Side-chain substitutions in a nanobody against ribosome-binding factor A

The target was bacterial ribosome-binding factor A, a protein that helps the small ribosomal subunit mature.

Target sequence: MKRQRLDKIDRLIQRELARIVREDLKDPRLGFVTITRVETTADLNYAKVHVGCIGDRHQAKQSLLALESAKRFLRGELGEAVDLRHTPELQFVEDRSAEKAIAVTHLIDEVVKERPGE

Starting nanobody sequence: EVQLVESGGGLVQAGGFLRLSCELRGSTLSNKPVAWFRQAPGKEREFVAGMSYNPAYTEFVKGRFTISRDNAKSTVYLQMSSLKPEDTAIYFCARSDGLVGFVGPEYFDYWGRGTQVTVSS

In silico complex, binder last:
């Protein structure tokens, strides 16, 4: 599948999944989050969902656990919301750069620029 | 009609304290997500602190700001301490009708008009 079509699918999944989580997932472990990026495989079998989490390390871990425990429910809801030949299986991963961009970008950027390859 | 009314902003010296209040009118707070955002001149509106089941804070205010709510008064608070000039912004209160807090402003259904906080050197 061409990258441009995959980019459209990624944005569709990102938008619909954010709506589904916001409206339908009731789990007190889930804190304040954002879906920053979706990477779907060309065969539509898997989608990696990058999640920015607000809070300390414990709160971030709890949010990811909530999403992972709900992944089959979320996949089911996604399949009803999007018109794809195949609804991908979901994998949730933390996006630590989103948290840093929300908090303090200049300090984080300086550290990253000085450390790449070191 | 649901309305959010912020108050408590003002001019304060660096290191000072302010308490922002946000009264929800026309509905109850319940456990729906509430948050404070801020917008400095020339910048986009950014998440500061939110509360659904538990409070959460961005890293740049952690340890200095405290969000709380009083459901009986339908009021959300932001206690601000150790204020810095870079905290200068219009502070907005927001509420979502969703079950889960999302960080982006697009996920909040109701907004106050904002209250100005100015921190001088």
């Amino acid at each position: 599948m061409k990258r441009q079509r995959l980019d459209k699918i990624d944005r569709l999944i990102q938008r619909e999944l954010a709506r589904i989580v916001r409206e339908d997932l009731k789990d007190p472990r889930l804190g304040f989050v954002t879906i920053t990026r979706v990477e779907t495989t060309a065969d539509l079998n898997y989608a990696k969902v990058h999640v920015g989490c607000i809070g300390d390390r414990h709160q971030a871990k709890q949010s990811l656990l909530a999403l992972e425990s709900a992944k089959r429910f979320l996949r089911g809801e996604l399949g009803e919301a999007v018109d794809l030949r195949h609804t991908p299986e979901l994998q949730f991963v933390e996006d630590r750069s989103a948290e840093k961009a929300i908090a303090v970008t200049h300090l984080i950027d300086e550290v990253v620029k000085e450390r790449p390859g070191e | 009609e649901v309305q959010l009314v912020e108050s408590g902003g003002g001019l304060v010296q660096a290191g000072g304290f302010l308490r922002l209040s946000c009264e929800l009118r026309g509905s109850t707070l319940s456990n729906k997500p509430v948050a404070w955002f801020r917008q400095a001149p020339g910048k986009e509106r950014e998440f500061v602190a939110g509360m659904s089941y538990n409070p959460a804070y961005t890293e740049f205010v952690k340890g200095r700001f405290t969000i709380s709510r009083d459901n009986a008064k339908s009021t959300v608070y932001l206690q601000m301490s150790s204020l810095k000039p870079e905290d200068t912004a219009i502070y907005f209160c927001a509420r979502s009708d969703g079950l889960v807090g999302f960080v982006g402003p697009e996920y909040f259904d109701y907004w106050g008009r904002g209250t100005q906080v100015t921190v001088s050197s």

The site on the target comprised a helix bearing Ala18, Val21 and Arg22, a loop from Leu25 to Phe32, a strand from Val33 to Ile35, and the nearby surface around Ile54 and Ile102. The nanobody met it with its three binding loops (CDR1, CDR2 and CDR3) and part of its framework. Numbering is sequential along each chain and follows no antibody scheme.

All structures and binding effects were predicted by computation, and none was measured. Each candidate was made from the best nanobody so far, called the template, and compared with it.

1. Tyr53Leu/Phe108Asn replaced a CDR2 ring resting on target Pro28 and a CDR3 ring grazing target Phe32. Under these substitutions, predicted binding was far worse. The binder could not be placed reliably, so its new contacts were unknown. Either ring may have supported the interface or the shape of its loop.

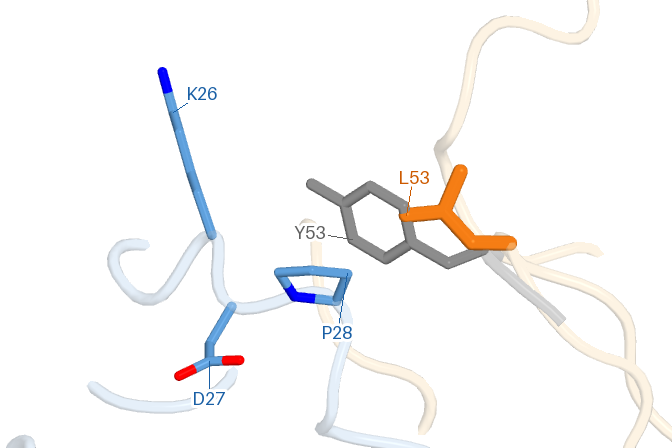
Tyr53Leu beside target Lys26, Asp27 and Pro28, with the old side chain gray, the new one orange and target residues blue. Each close-up shows one of several predicted models, with close polar atoms joined by dashes; the discussion ignores those that don't recur across predictions.

2. Gly50Lys/Tyr57Phe altered two CDR2 residues in light contact with the target, the first at Phe32 and the second at Ile54 and Gly55. Modelled binding dropped sharply, and no dependable complex emerged. A long, charged lysine may have been hard to fit beside target Phe32, although the lost tyrosine hydroxyl could also have mattered.

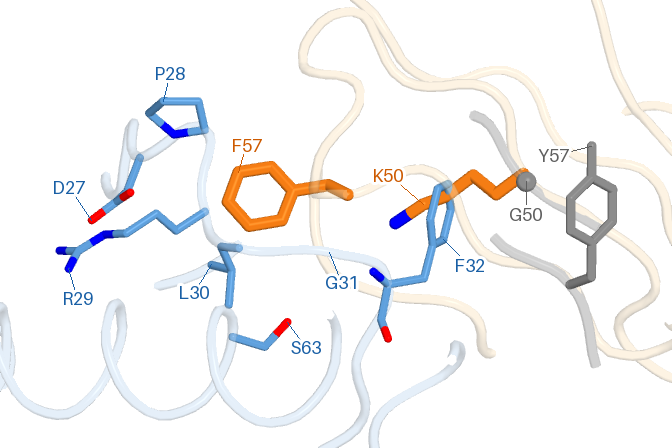
Gly50Lys/Tyr57Phe laid onto the template's pose, near target Asp27 to Phe32.

3. Gly50Val/Thr58Trp enlarged the same glycine and a CDR2 threonine that brushed target Ile54 and Ile102. Predicted binding strength was far lower than for the template. The binding geometry was uncertain, but crowding at either position was a plausible cause.

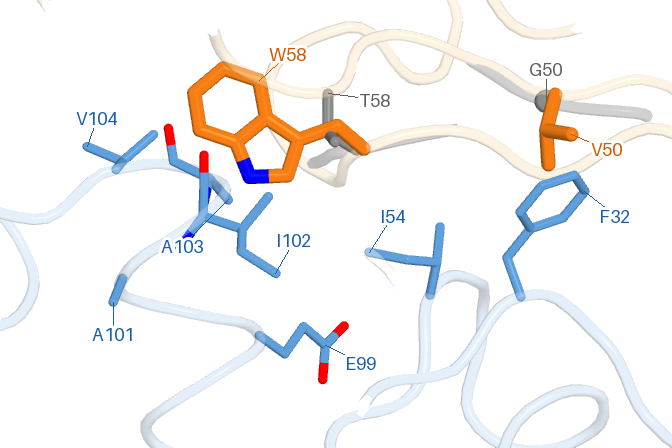
Gly50Val/Thr58Trp laid onto the template's pose, near target Phe32, Ile54 and Ile102.

4. Gly98Gln/Asp109Lys changed two CDR3 neighbours of target Arg22: the glycine skimmed it, and the aspartate formed a salt bridge with it. When the pair was applied, computed binding went down steeply, leaving no trustworthy pose. Lysine would have put like charges together, a likely penalty that could not be separated from the glutamine's effect.

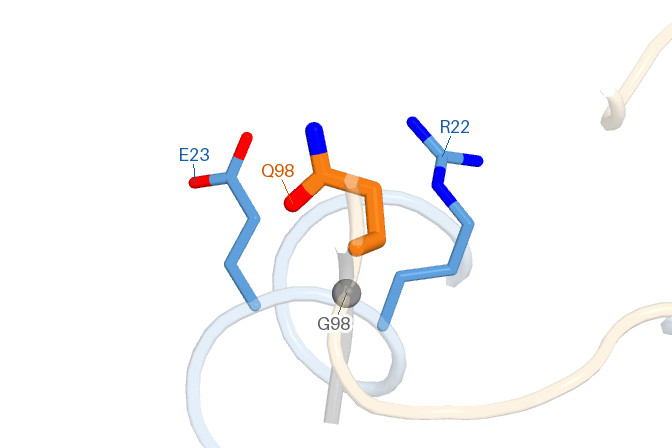
Gly98Gln beside target Arg22 and Glu23.

5. Ser52Gly/Ser96Phe replaced a CDR2 serine at the edge of target Leu30 and Phe32, and a CDR3 serine hydrogen-bonded to target Arg22. This candidate was expected to bind far more weakly than the template. Its placement was unresolved, but phenylalanine has no hydroxyl for that bond, and glycine may have loosened CDR2.

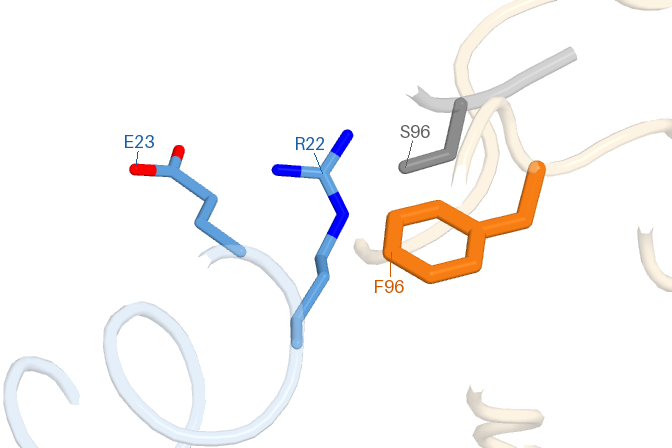
Ser96Phe beside target Arg22 and Glu23.

6. Pro33Ala/Tyr53Ser shrank a CDR1 proline lying against target Phe32 and the tyrosine on target Pro28. Under this pair, predicted binding was worse. Both new residues scarcely reached those partners, binder Ser96 and Leu99 lost their hydrogen bonds to target Arg22, and Leu99 left target Glu23. Looser packing on the target loop seemed to have unsettled CDR3 too.

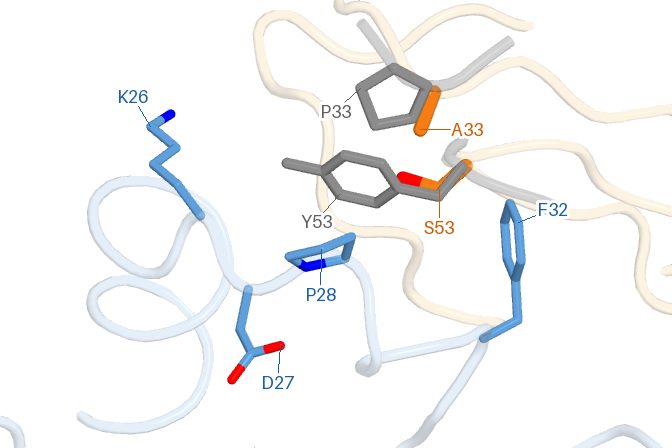
Pro33Ala/Tyr53Ser with target Lys26, Asp27, Pro28 and Phe32.

7. Leu99His/Phe108Tyr changed a CDR3 leucine lying against target Glu23 and Asp24, its backbone bonded to target Arg22, and the ring grazing target Phe32. Modelled binding rose, and this candidate became the template. His99 kept the backbone bond and leaned on target Lys26, while Tyr108 remained peripheral and binder Val103 lost its packing against target Phe32. A polar ring may have suited this charged stretch better than leucine, though the tyrosine could have contributed.

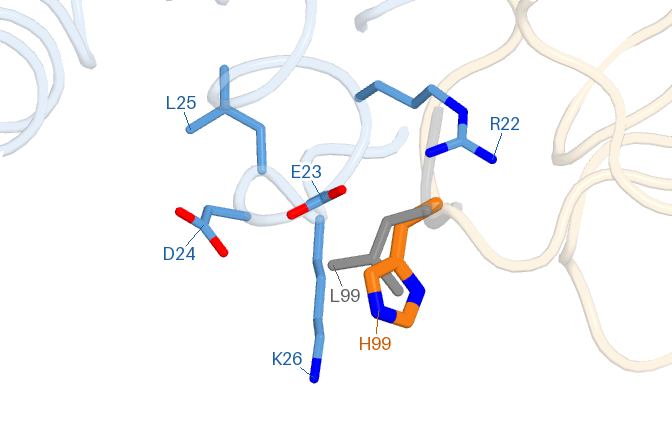
Leu99His beside target Arg22 to Lys26.

8. Thr58Leu/Val103Phe replaced the threonine near target Ile54 and Glu99, and a CDR3 valine that touched target Val33 and Ile54 and shared a backbone hydrogen bond with the former. Predicted binding strength was lower than for the template. Leu58 reached target Ile102 and Phe103 added target Thr34 and Gly52, but the backbone bond disappeared. The extra packing apparently did not repay that loss.

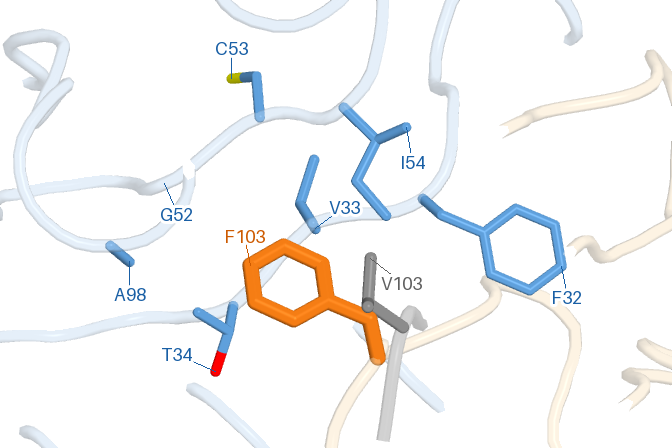
Val103Phe among target Val33, Thr34, Gly52 and Ile54.

9. Phe102Leu/Val103Met changed that valine and the adjacent ring, which sat between the target's helix (Ala18, Val21, Arg22) and strand (Val33, Thr34). With both applied, computed binding went down sharply. Met103 kept the backbone bond, but Leu102 reached only target Arg22 and Val33. Leucine probably filled the space between helix and strand less completely.

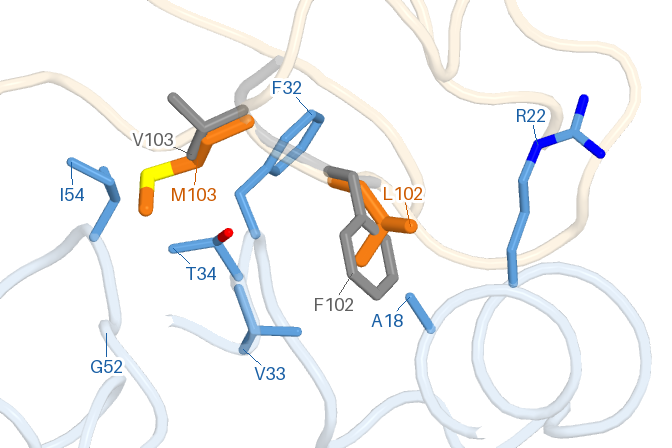
Phe102Leu/Val103Met with target Ala18, Arg22, Val33, Thr34 and Ile54.

10. Met51Trp/Ala56Ser altered a CDR2 methionine that skimmed target Phe32 and an alanine set against target Phe32 and Ile54. The candidate was expected to bind more tightly and became the template. Both positions kept their contacts, and binder Tyr53 gained one with target Asp27. A subtle reshaping of CDR2 was possible, but the contacts did not clearly explain the gain.

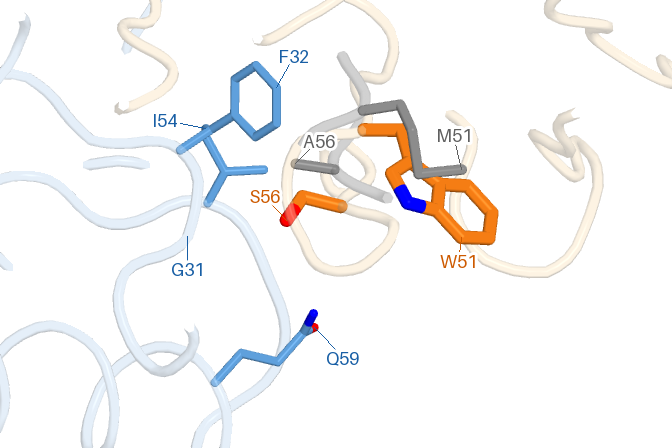
Met51Trp/Ala56Ser near target Gly31, Phe32, Ile54 and Gln59.

11. Phe102Tyr/Tyr108His modified the ring between the target's helix and strand and the ring bordering target Phe32. Under these substitutions, predicted binding was far worse. Tyr102 hydrogen-bonded to the backbone of target Ile35 but lost its packing with target Val21 and Arg22. His108 made no stable contact, and binder Ser96 lost its bond to target Arg22. Accommodating the hydroxyl may have displaced the ring.

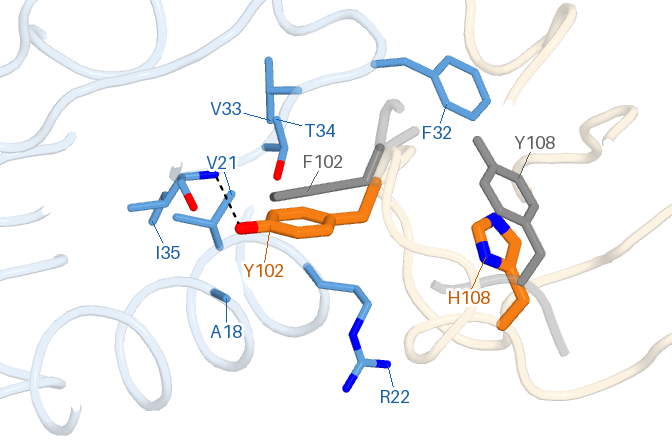
Phe102Tyr/Tyr108His with target Ala18, Val21, Arg22 and Phe32 to Ile35.

12. Thr58Val/Val100Ala changed the threonine brushing target Ile54 and a CDR3 valine that touched target Val21, Arg22, Leu25 and Leu30. Modelled binding rose, and the pair was carried forward. Ala100 retained target Val21 and Arg22, including a backbone bond to the latter, while Val58 stayed marginal. In the framework, Lys62 gained a salt bridge to target Asp56, although Glu86 neared the like-charged target Glu110. The binder may have settled more favourably as a whole.

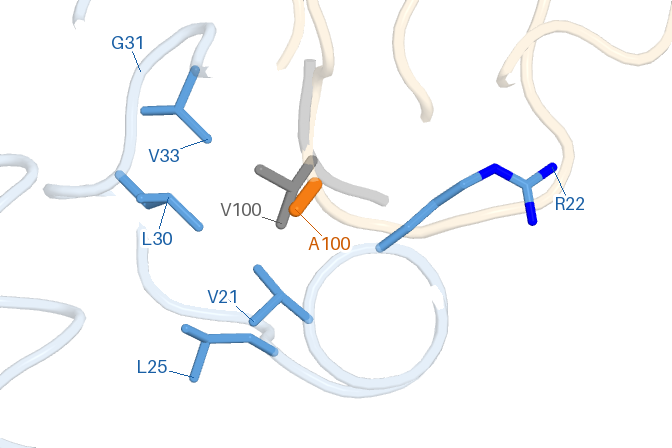
Val100Ala among target Val21, Arg22, Leu25 and Leu30.

13. Tyr53Leu/Asp109Asn replaced the ring on target Asp27 and Pro28 and the salt-bridge partner of target Arg22. Predicted binding strength was far below the template's. Leu53 lay against target Lys26 and Pro28, but Asn109 hardly met the arginine, which also lost hydrogen bonds to binder Ser96 and Tyr107. The negative charge had probably helped hold that network together.

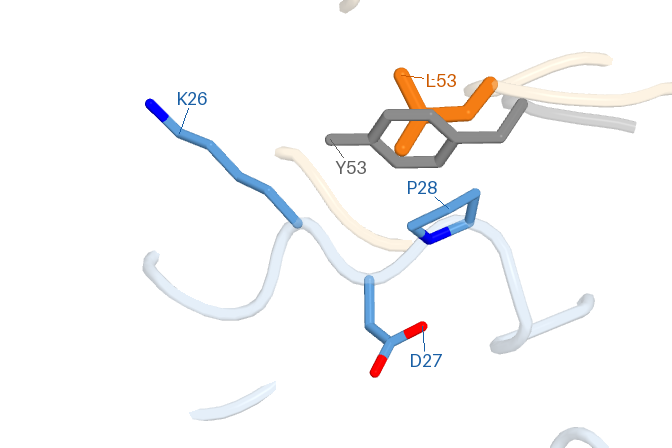
Tyr53Leu beside target Lys26, Asp27 and Pro28.

14. Val58Tyr/Phe102Glu changed the valine near target Ile54 and the ring spanning the target's helix and strand. When the pair was applied, computed binding fell steeply. Tyr58 rested on target Ile54, which binder Ser56 left. Glu102 made only glancing contacts, and binder Ser96 lost its bond to target Arg22. A carboxylate was presumably ill suited to this largely nonpolar pocket.

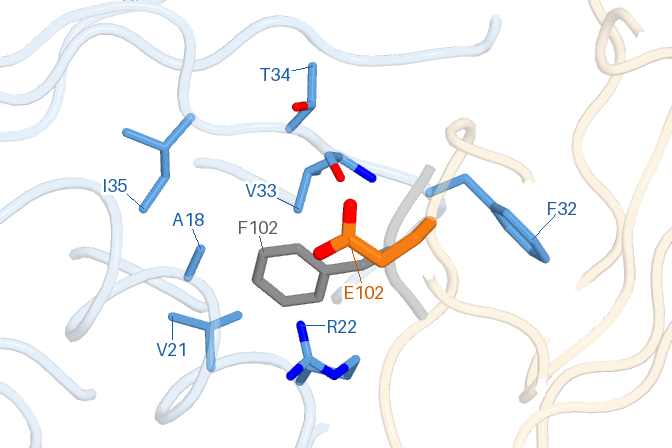
Phe102Glu among target Ala18, Val21, Arg22, Val33 and Thr34.

15. Ser52Ile/Asp109Tyr replaced a serine now lying against target Phe32 and the aspartate paired with target Arg22. This candidate was expected to bind more weakly. Ile52 kept its partner, but Tyr109 had no lasting contact. Hydrogen bonds from binder Asn54 to target Pro28 and from binder Tyr107 to target Arg22 also vanished. The missing salt bridge was again a likely contributor.

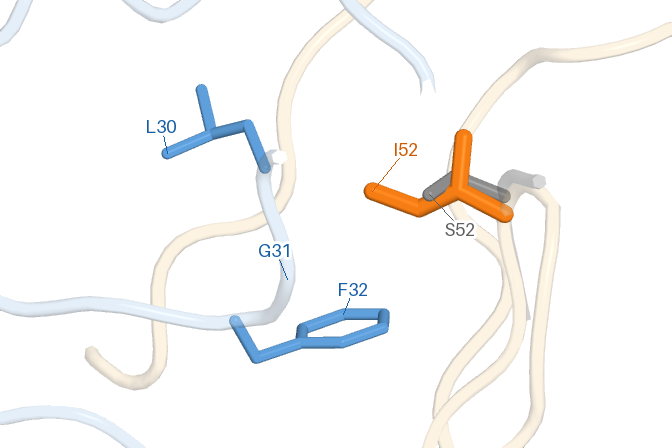
Ser52Ile beside target Leu30, Gly31 and Phe32.

16. Trp51Met/Ser52Trp moved the tryptophan from a position skimming target Phe32 to one directly against it. Under this exchange, predicted binding was worse. Trp52 spread across target Lys26, Asp27, Leu30 and Phe32, but binder Tyr53 left target Asp27 and binder Asn54 lost its bond to target Pro28. As with isoleucine, bulk at position 52 may have disturbed its CDR2 neighbours.

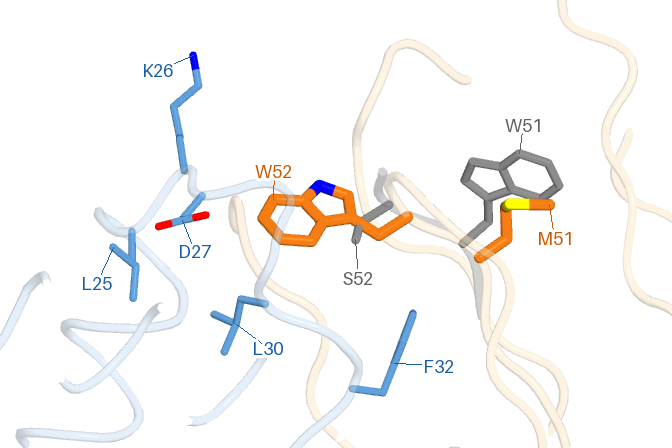
Trp51Met/Ser52Trp with target Lys26, Asp27, Leu30 and Phe32.

17. Gly101Trp/Tyr108Arg changed a CDR3 glycine whose backbone paired with target Val33, and the tyrosine bordering target Phe32. Modelled binding dropped sharply. Trp101 kept the pairing and met target Phe32, and Arg108 formed a backbone hydrogen bond with target Arg22. However, the binder shifted, parting its Ser56 from target Ile54 and its Ala100 from target Val21. Making room for the new side chains probably cost the established fit.

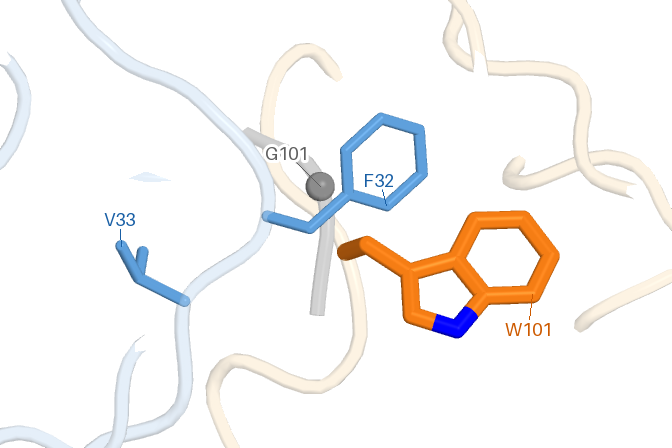
Gly101Trp beside target Phe32 and Val33, with the template laid onto the new pose.

18. Tyr53Glu/Phe102Tyr altered the ring on target Asp27 and Pro28 and the ring between the target's helix and strand. Predicted binding strength was far lower than for the template. Glu53 kept only target Pro28, while Tyr102 retained its packing and hydrogen-bonded to the backbone of target Ala18. These contacts did not explain so large a loss, though burying a hydroxyl or placing an acid near target Asp27 may have been costly.

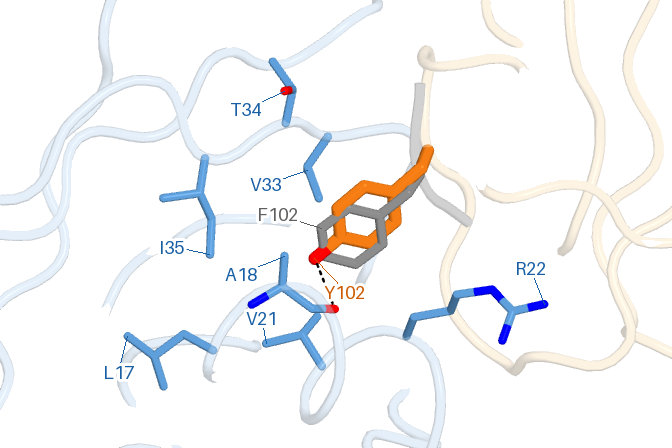
Phe102Tyr among target Ala18, Val21, Arg22, Val33 and Thr34.

The best design was candidate 12, which carried Met51Trp/Ala56Ser/Thr58Val/Leu99His/Val100Ala/Phe108Tyr and was predicted to bind far better than the starting nanobody.

Final sequence: EVQLVESGGGLVQAGGFLRLSCELRGSTLSNKPVAWFRQAPGKEREFVAGWSYNPSYVEFVKGRFTISRDNAKSTVYLQMSSLKPEDTAIYFCARSDGHAGFVGPEYYDYWGRGTQVTVSS

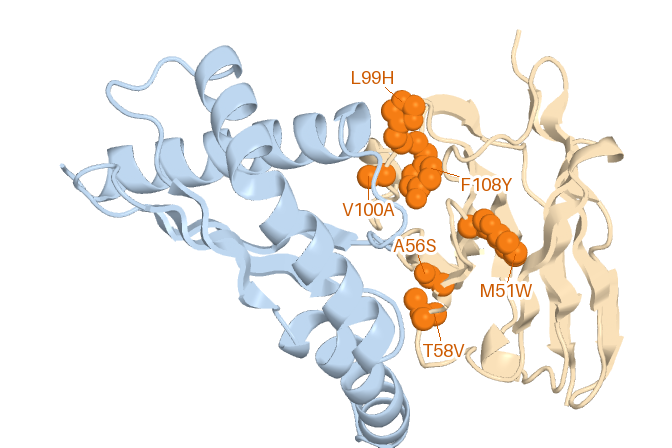
The whole final complex, with the target pale blue, the binder pale orange and side chains that differ from the start as orange spheres.

The predictions favoured a binder anchored by CDR3. Its Phe102 filled the space between the target's helix and strand, its compact Gly101 and Val103 paired with the backbone of target Val33, and its Ser96 hydroxyl and Asp109 carboxylate held target Arg22. Around this core, binder Pro33, Phe47 and a small Ser52 covered target Phe32, while the Tyr53 ring lay on target Pro28. The gains came with a polar ring at binder position 99, small side chains at 56 and 100, and Trp51, Val58 and Tyr108 at the margins, although paired substitutions left individual credit uncertain.

With the same caution, the predictions argued against replacing binder Phe102 or Tyr53, removing the charge at 109, or adding bulk at 50, 52, 96, 101 or 103. Extra contacts from larger side chains were not favoured when they came at the expense of existing hydrogen bonds and packing.